Editing an antibody against ThiS

The target is the bacterial thiamine biosynthesis protein ThiS, whose residues appear below without a prefix: MLISVNNQPVPFTSGSSLSSLLQELQFAEKKGIAIAVNQQIVPKSTWATYTLAENDKVTIIQATQGG

The starting antibody Fv has heavy (H:) and light (L:) chains, each numbered sequentially: VH: EVQLLESGGGLVQPGGSLRLSCAASGFTFGSSAMGWVRQAPGKGLEWVSSILGGGSNTYYADSVKGRFTISRDNSKNTLYLQMNSLRAEDTAVYYCAKISNLNIIPVLDYWGQGTLVTVSS VL: DIQMTQSPSSLSASVGDRVTITCRASQYDGVPVNWYQQKPGKAPKLLIYSTSSLQSGVPSRFSGSGSGTDFTLTISSLQPEDFATYYCQQYYSGIWTFGQGTKVEIK

A model of the two together, with the target as the first chain:
């Protein structure tokens, strides 16, 4: 199953949470992160239970990293 | 600057055990995932194991599952690989590598010099 | 599981030649690749990440491209210091898969 993260295709296990995705990509430990899925902000309090589906578009916004 | 220094390699008999260490400096160790990659003499690169920054998420190649354990001590900036039930096919140079998100998909951007493990009778 | 197949396994070329190394992934259309260089007796070094982005300090004669499951590393004008083995690599859900390597020898 594929999803998009910042316009990059990312394979993931169906039924995995947004929190699990962030851990696999090493974003769970980065500060100043906001997440949108399909252009809707997902509150941090719900990341552990937010289940991703095929072709979801995840946007990770990190305010403290330029570049 | 990022520095990774492996140690603990040596000669061991089949069925034996060995623990590798990797001393890290020049970055925030506890915020970075780490990995072990090995290379048998004259062969290509083979990923062995990786661990996320917090230490509770671990991954293993099928060839080492149940025999090797990756761990880390973030207070000592040190990565470990405990290798049990060693076999001749585990003979390789073992590299410690830093995992980074230079973009979204992780990459092994810094590598140590490696430590040689020889499993032989 | 992803398998990465590189072509050729080895090649010889002259200084100044254009060198092309290919890498094919067995699945997952459009997933990016990383490329590593390993000189004899040395640890691998990251060259290219996310298919086409050069790592800091890598000379501009190196470039990467690809689409679908087919990827290419190009050295536009081979230099003596480019004698090395090159590996492509993909990441999938905690699993790192390397190609078998391409050895580049300078004539």
């Amino acid at each position: 199953m594929l999803i998009s993260v910042n316009n990059q295709p990312v394979p993931f296990t169906s039924g995995s949470s947004l929190s699990s995705l962030l851990q696999e990509l090493q974003f769970a430990e980065k500060k100043g992160i906001a997440i949108a899925v399909n252009q809707q902000i997902v509150p941090k309090s719900t990341w552990a239970t937010y289940t991703l589906a095929e072709n979801d578009k995840v946007t990770i916004i990190q305010a403290t990293q330029g570049g | 600057e990022v520095q990774l220094l492996e140690s603990g390699g040596g000669l061991v008999q089949p069925g034996g055990s060995l623990r590798l260490s990797c001393a890290a400096s020049g970055f925030t160790f506890g915020s970075s995932a780490m990995g072990w990659v090995r290379q048998a003499p004259g062969k290509g690169l083979e990923w062995v194991s990786s661990i996320l920054g917090g230490g509770s998420n671990t991954y293993y190649a099928d060839s080492v599952k149940g025999r090797f354990t990756i761990s880390r001590d973030n207070s000592k900036n040190t990565l470990y690989l405990q290798m049990n039930s060693l076999r001749a096919e585990d003979t390789a140079v073992y590299y410690c590598a830093k995992i980074s998100n230079l973009n979204i998909i992780p990459v092994l951007d810094y590598w140590g010099q490696g430590t040689l493990v020889t499993v032989s009778s | 599981d992803i398998q990465m197949t590189q072509s050729p396994s080895s090649l010889s070329a002259s200084v100044g030649d254009r060198v092309t190394i290919t890498c094919r992934a067995s699945q997952y259309d459009g997933v990016p690749v990383n490329w590593y260089q390993q000189k004899p007796g040395k640890a691998p070094k990251l060259l290219i990440y996310s298919t086409s982005s050069l790592q800091s300090g890598v000379p501009s004669r190196f470039s990467g491209s690809g689409s679908g499951t087919d990827f290419t590393l190009t050295i536009s004008s081979l230099q003596p210091e480019d004698f090395a083995t090159y590996y492509c690599q993909q990441y999938y859900s905690g699993i790192w898969t390397f190609g078998q390597g391409t050895k580049v020898e300078i004539k």

All structures and outcomes here are computed predictions that no experiment has tested.

Round 1. What happens on changing L:proline 32 to glycine, in the first light-chain loop, where the proline grazes Gln8 and Pro9?

Result: Computed binding stays about level. The glycine makes no lasting contact, while H:Asn103 gains a hydrogen bond to Gln8 and H:Asn101 stops resting against Lys30. The proline's light touch seems dispensable, but the parent sequence stays as it is.

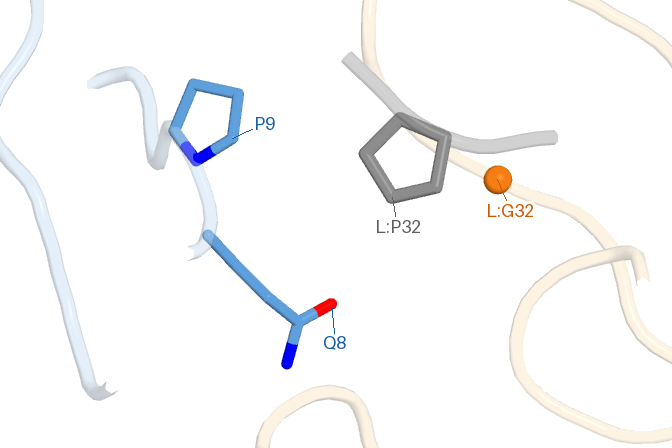
L:proline 32 to glycine near Gln8 and Pro9, with the old side chain gray, the new one orange and target residues blue. The close-ups each come from a single predicted structure, whose polar contacts are dashed; the discussion ignores those that don't recur across predictions.

Round 2. How does the design take H:serine 100 to aspartate together with L:tyrosine 91 to proline? Both sit in their chains' third loops, where the serine brushes Gln26 and the tyrosine hydrogen-bonds to the backbone of Glu24.

Result: The pair scores below the parent sequence, and the model finds no reliable placement. Proline cannot donate the tyrosine's hydrogen bond, a plausible cost, though the aspartate could also be responsible.

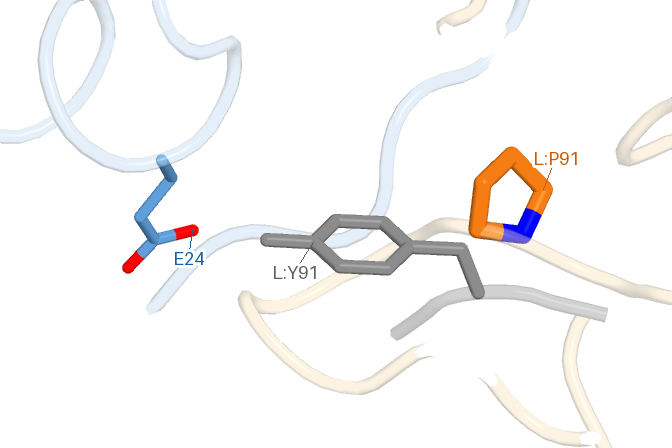
L:tyrosine 91 to proline, beside Glu24.

Round 3. What about H:glycine 53 to aspartate, in the second heavy-chain loop, where the glycine's backbone hydrogen-bonds to Glu29?

Result: This edit is expected to hurt, and it leaves the binding position uncertain. A negative charge next to Glu29 probably brings repulsion.

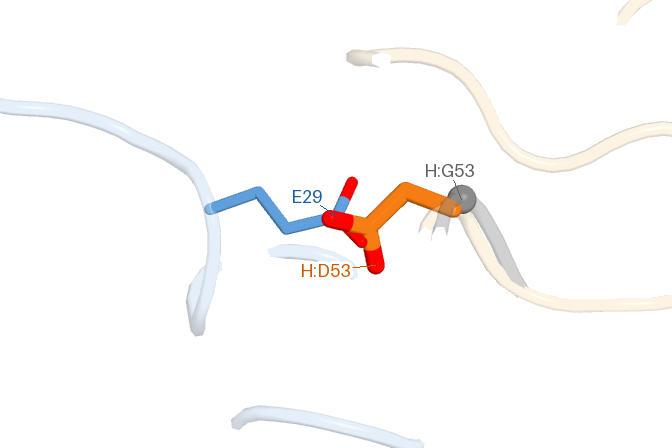
H:glycine 53 to aspartate near Glu29, with the variant overlaid on the earlier design's pose.

Round 4. Does H:serine 31 to threonine matter, in the first heavy-chain loop, where the serine only just reaches Glu29?

Result: The model sees little difference. Threonine holds no steady contact, and H:Asn101 again leaves Lys30. The position seems too peripheral for an extra methyl group to count.

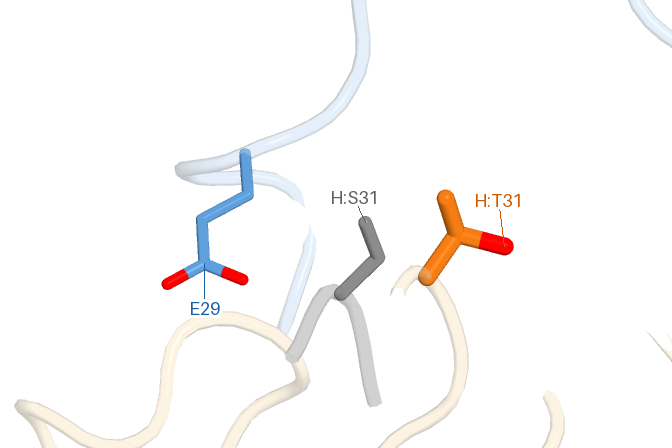
H:serine 31 to threonine, near Glu29.

Round 5. What comes of L:tyrosine 92 to phenylalanine, which removes the hydroxyl from a third-loop ring lying against Pro11?

Result: It scores about even with the parent sequence, although its placement is unreliable. That tentatively suggests the hydroxyl adds little. The starting design remains the parent.

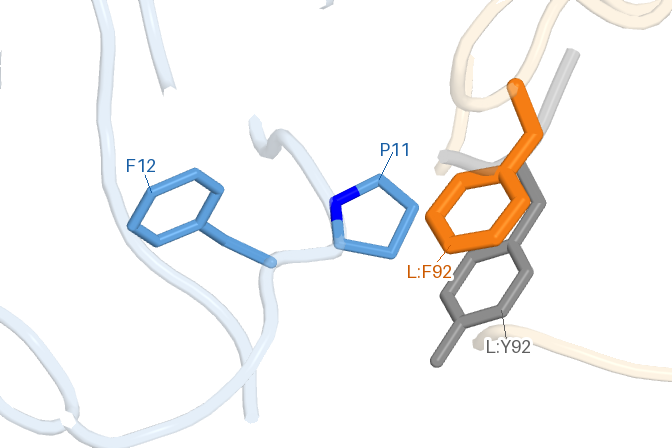
L:tyrosine 92 to phenylalanine, with Pro11 and Phe12.

Round 6. How do H:glycine 53 to alanine and H:glycine 55 to threonine fare together? The first glycine makes the backbone bond to Glu29, while the second has no regular partner on the target.

Result: Computed binding goes up, and both edits enter the parent sequence. H:Ala53 only skims Glu29, without the hydrogen bond, and H:Thr55 still has no stable contact, so the contacts do not explain the gain. Replacing two flexible glycines may steady the loop, but neither edit can be credited alone.

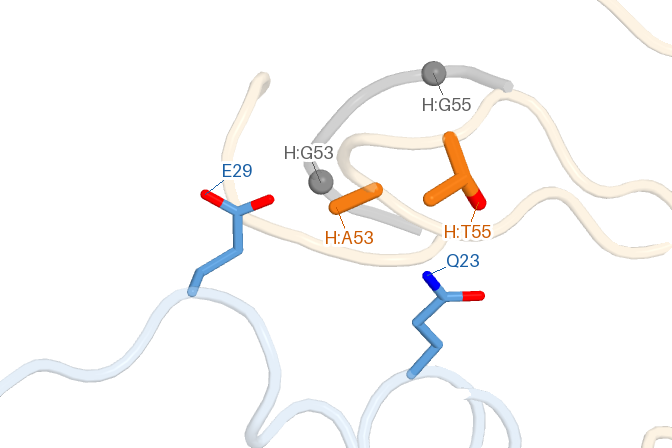
H:glycine 53 to alanine and H:glycine 55 to threonine, with Gln23 and Glu29.

Round 7. In the same loop, what follows from H:leucine 52 to phenylalanine plus H:tyrosine 59 to arginine? The leucine lies against Gln23 and the tyrosine grazes Glu24, both in a target helix.

Result: Predicted binding is essentially unchanged, and neither edit is kept. H:Phe52 covers both Gln23 and Glu24, while H:Arg59 finds no lasting partner despite the nearby acid. The effects may be small, or they may cancel.

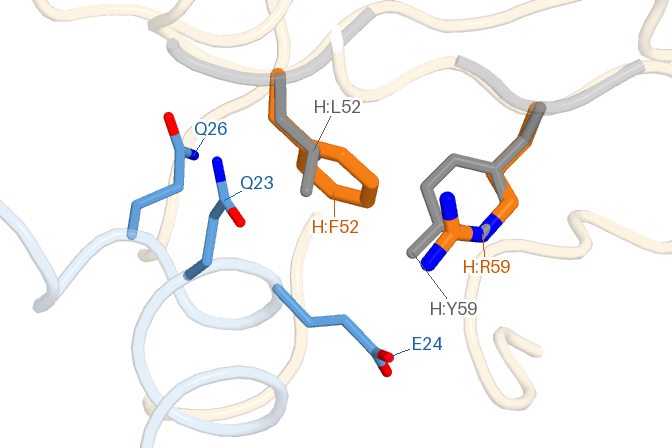
H:leucine 52 to phenylalanine and H:tyrosine 59 to arginine, with Gln23, Glu24 and Gln26.

Round 8. What if H:isoleucine 104 to tyrosine is paired with L:tyrosine 91 to glutamine? The isoleucine, in the third heavy-chain loop, nestles among Val5, Asn6, Leu25 and Phe27, and the tyrosine bonds to the Glu24 backbone.

Result: The variant is less likely to bind, by the model, which cannot place it with confidence. A bulky ring may not fit the isoleucine's largely hydrophobic niche, and glutamine may not reach the Glu24 backbone. Either could explain the drop.

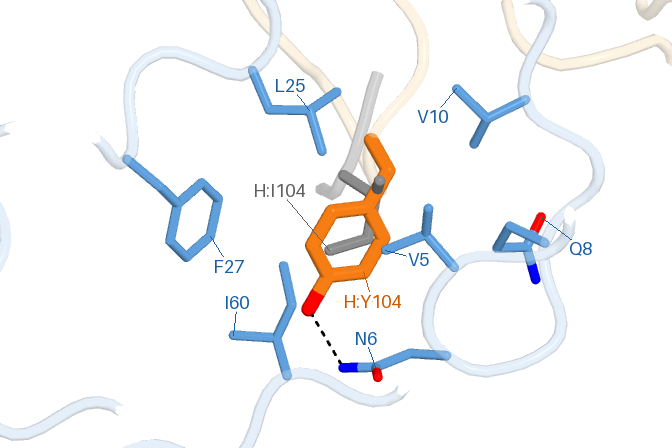
H:isoleucine 104 to tyrosine, among Val5, Asn6, Gln8, Val10, Leu25, Phe27 and Ile60.

Round 9. What is the effect of H:asparagine 101 to histidine with L:glycine 30 to serine? The asparagine hydrogen-bonds to the backbone of Leu25, and the glycine lightly touches Pro9.

Result: Computed binding goes down, and no dependable pose emerges. Histidine's ring may be unable to reproduce the amide's bonding geometry, or the light-chain loop may need glycine's flexibility.

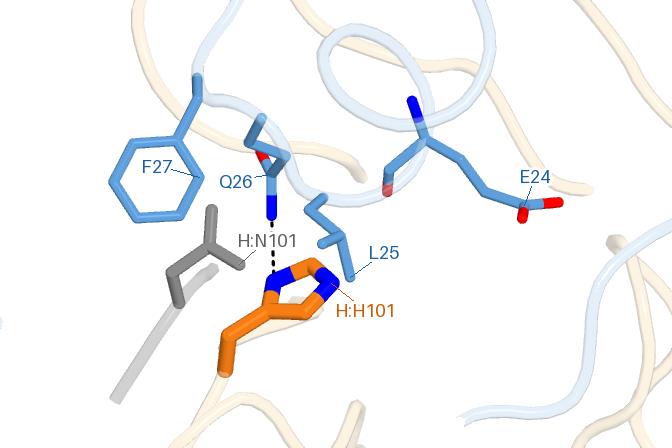
H:asparagine 101 to histidine, with Glu24, Leu25, Gln26 and Phe27.

Round 10. Where do H:tyrosine 59 to methionine and H:asparagine 103 to aspartate lead? The old residues make only glancing contact, with Glu24 and Gln8 respectively.

Result: The combination is inferior by the score, and its position on the target is unclear. Both edits remove a hydrogen-bond donor, which might matter, but such faint contacts do little to explain the loss.

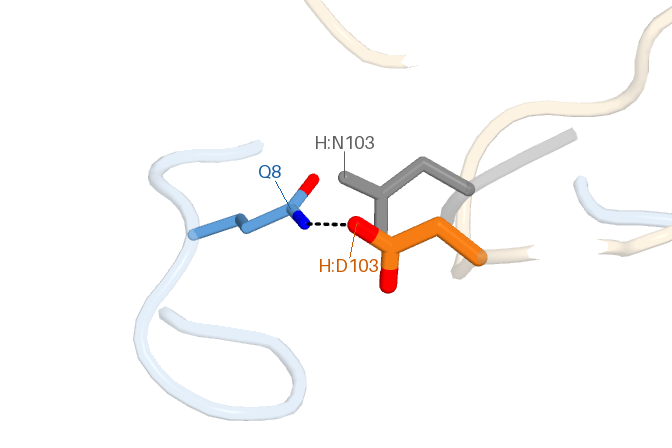
H:asparagine 103 to aspartate, beside Gln8.

Round 11. What happens with L:serine 50 to isoleucine and L:serine 93 to aspartate? The first serine, in the second light-chain loop, hydrogen-bonds to Gln8. The other brushes Pro11, Phe12, Thr13 and Glu24.

Result: This pair scores far below the parent sequence, with no trustworthy placement. Isoleucine has no hydroxyl to offer Gln8, and aspartate would bring a like charge close to Glu24. Either or both may be at fault.

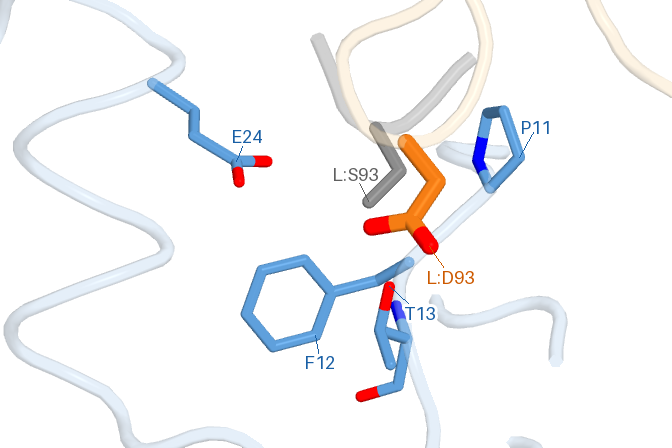
L:serine 93 to aspartate near Pro11, Phe12, Thr13 and Glu24, with the variant overlaid on the earlier design's pose.

Round 12. How about L:tyrosine 92 to aspartate, replacing the ring that rests on Pro11 with a short acidic side chain?

Result: Computed binding goes up sharply, and the edit joins the parent sequence. L:Asp92 still sits against Pro11, L:Val31 gains contact with Pro9, and H:Ile104 loses contact with Leu25. Since phenylalanine made little difference, the smaller size or the charge may let the light chain settle differently. These modest shifts do not fully explain so large a gain.

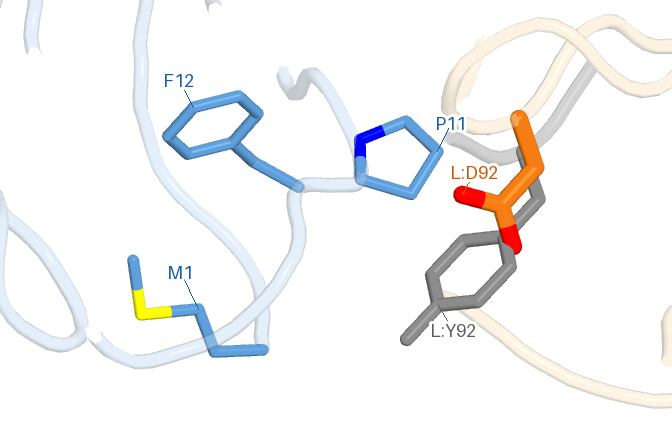
L:tyrosine 92 to aspartate, with Met1, Pro11 and Phe12.

Round 13. What does H:asparagine 101 to glutamine do? In the current parent, the asparagine hydrogen-bonds to the Leu25 backbone and to Lys30, and leans on Gln26.

Result: The two designs score about the same, so asparagine stays. Glutamine preserves both hydrogen bonds and leans on Phe27 instead. The amide group seems to matter more than the length of its tether.

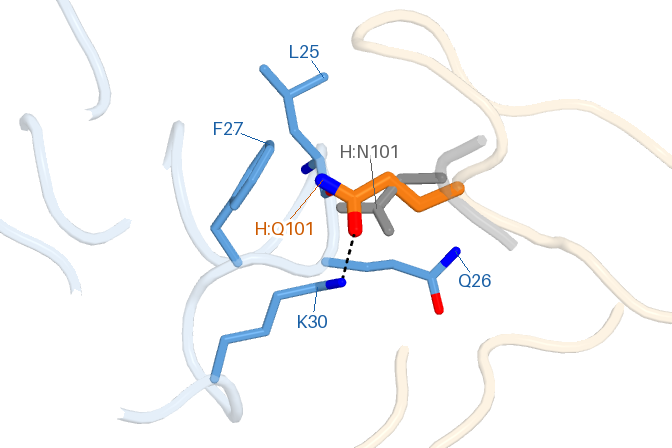
H:asparagine 101 to glutamine, with Leu25, Gln26, Phe27 and Lys30.

Round 14. What comes of H:alanine 53 to isoleucine, where the alanine just skims Glu29?

Result: The edit is expected to help and is carried forward. H:Ile53 lies against Gln26, although H:Tyr59 loses a hydrogen bond it had formed with Glu24. The larger nonpolar side chain probably adds useful packing without the repulsion suspected for aspartate.

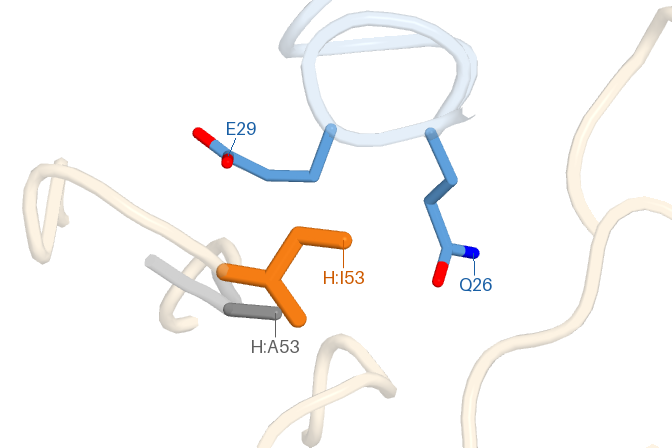
H:alanine 53 to isoleucine, with Gln26 and Glu29.

Round 15. What about H:isoleucine 104 to phenylalanine, with the isoleucine now tucked against Val5, Asn6, Gln8 and Phe27?

Result: The variant is far less likely to bind, by the model, and has no well-defined pose. Phenylalanine is also hydrophobic, so shape is the likely problem. The loss with tyrosine in round 8 fits that reading.

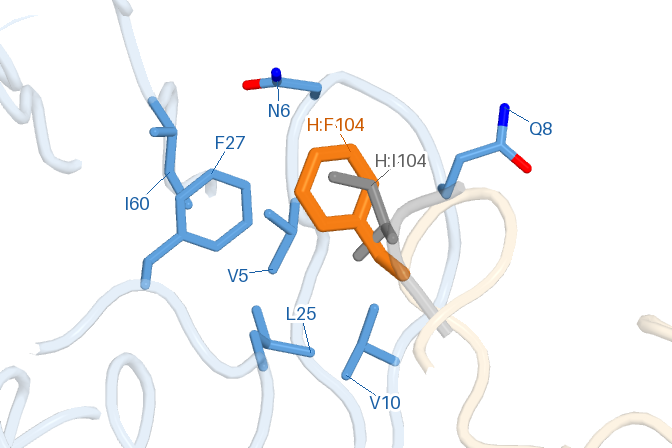
H:isoleucine 104 to phenylalanine, among Val5, Asn6, Gln8, Val10, Leu25, Phe27 and Ile60.

The best design comes from round 14 and carries H:Ile53, H:Thr55 and L:Asp92. It scores far above the start, and its interface is predicted with confidence.

Its sequence is: VH: EVQLLESGGGLVQPGGSLRLSCAASGFTFGSSAMGWVRQAPGKGLEWVSSILIGTSNTYYADSVKGRFTISRDNSKNTLYLQMNSLRAEDTAVYYCAKISNLNIIPVLDYWGQGTLVTVSS VL: DIQMTQSPSSLSASVGDRVTITCRASQYDGVPVNWYQQKPGKAPKLLIYSTSSLQSGVPSRFSGSGSGTDFTLTISSLQPEDFATYYCQQYDSGIWTFGQGTKVEIK

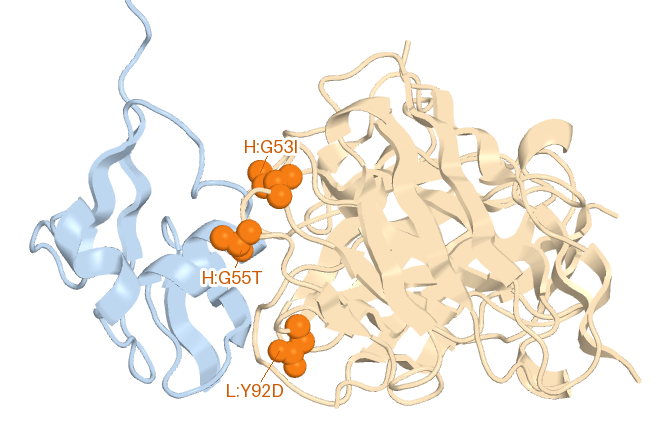
The final complex, with the target pale blue, the binder pale orange and side chains that differ from the start as orange spheres.

The predictions favor a binder that spans two parts of ThiS. Along the stretch from Gln23 to Phe27, they favor hydrogen bonds backed by nonpolar packing. An amide at H:101 bonds to the Leu25 backbone, L:Tyr91 bonds to Glu24 and H:Asn57 to Gln23, while the backbones of H:Ala33 and H:Ile99 hold Gln26. H:Leu52, H:Ile53 and H:Pro106 supply the packing.

On the strands near the target's N-terminus, the predictions favor a branched aliphatic side chain at H:104, reaching Val5, Asn6, Gln8 and nearby Phe27, with H:Ile105 on Val10. L:Tyr28, L:Val31 and L:Asp92 surround Pro11, where aspartate is preferred to an aromatic ring at L:92, and L:Ser93 bonds to the Thr13 backbone.

The clearest things to avoid are an aromatic ring at H:104 and an acid at H:53, beside Glu29. Replacing L:Tyr91, L:Ser50 or L:Ser93, or putting histidine at H:101 or aspartate at H:100 or H:103, also looks risky, though that evidence comes only from paired edits.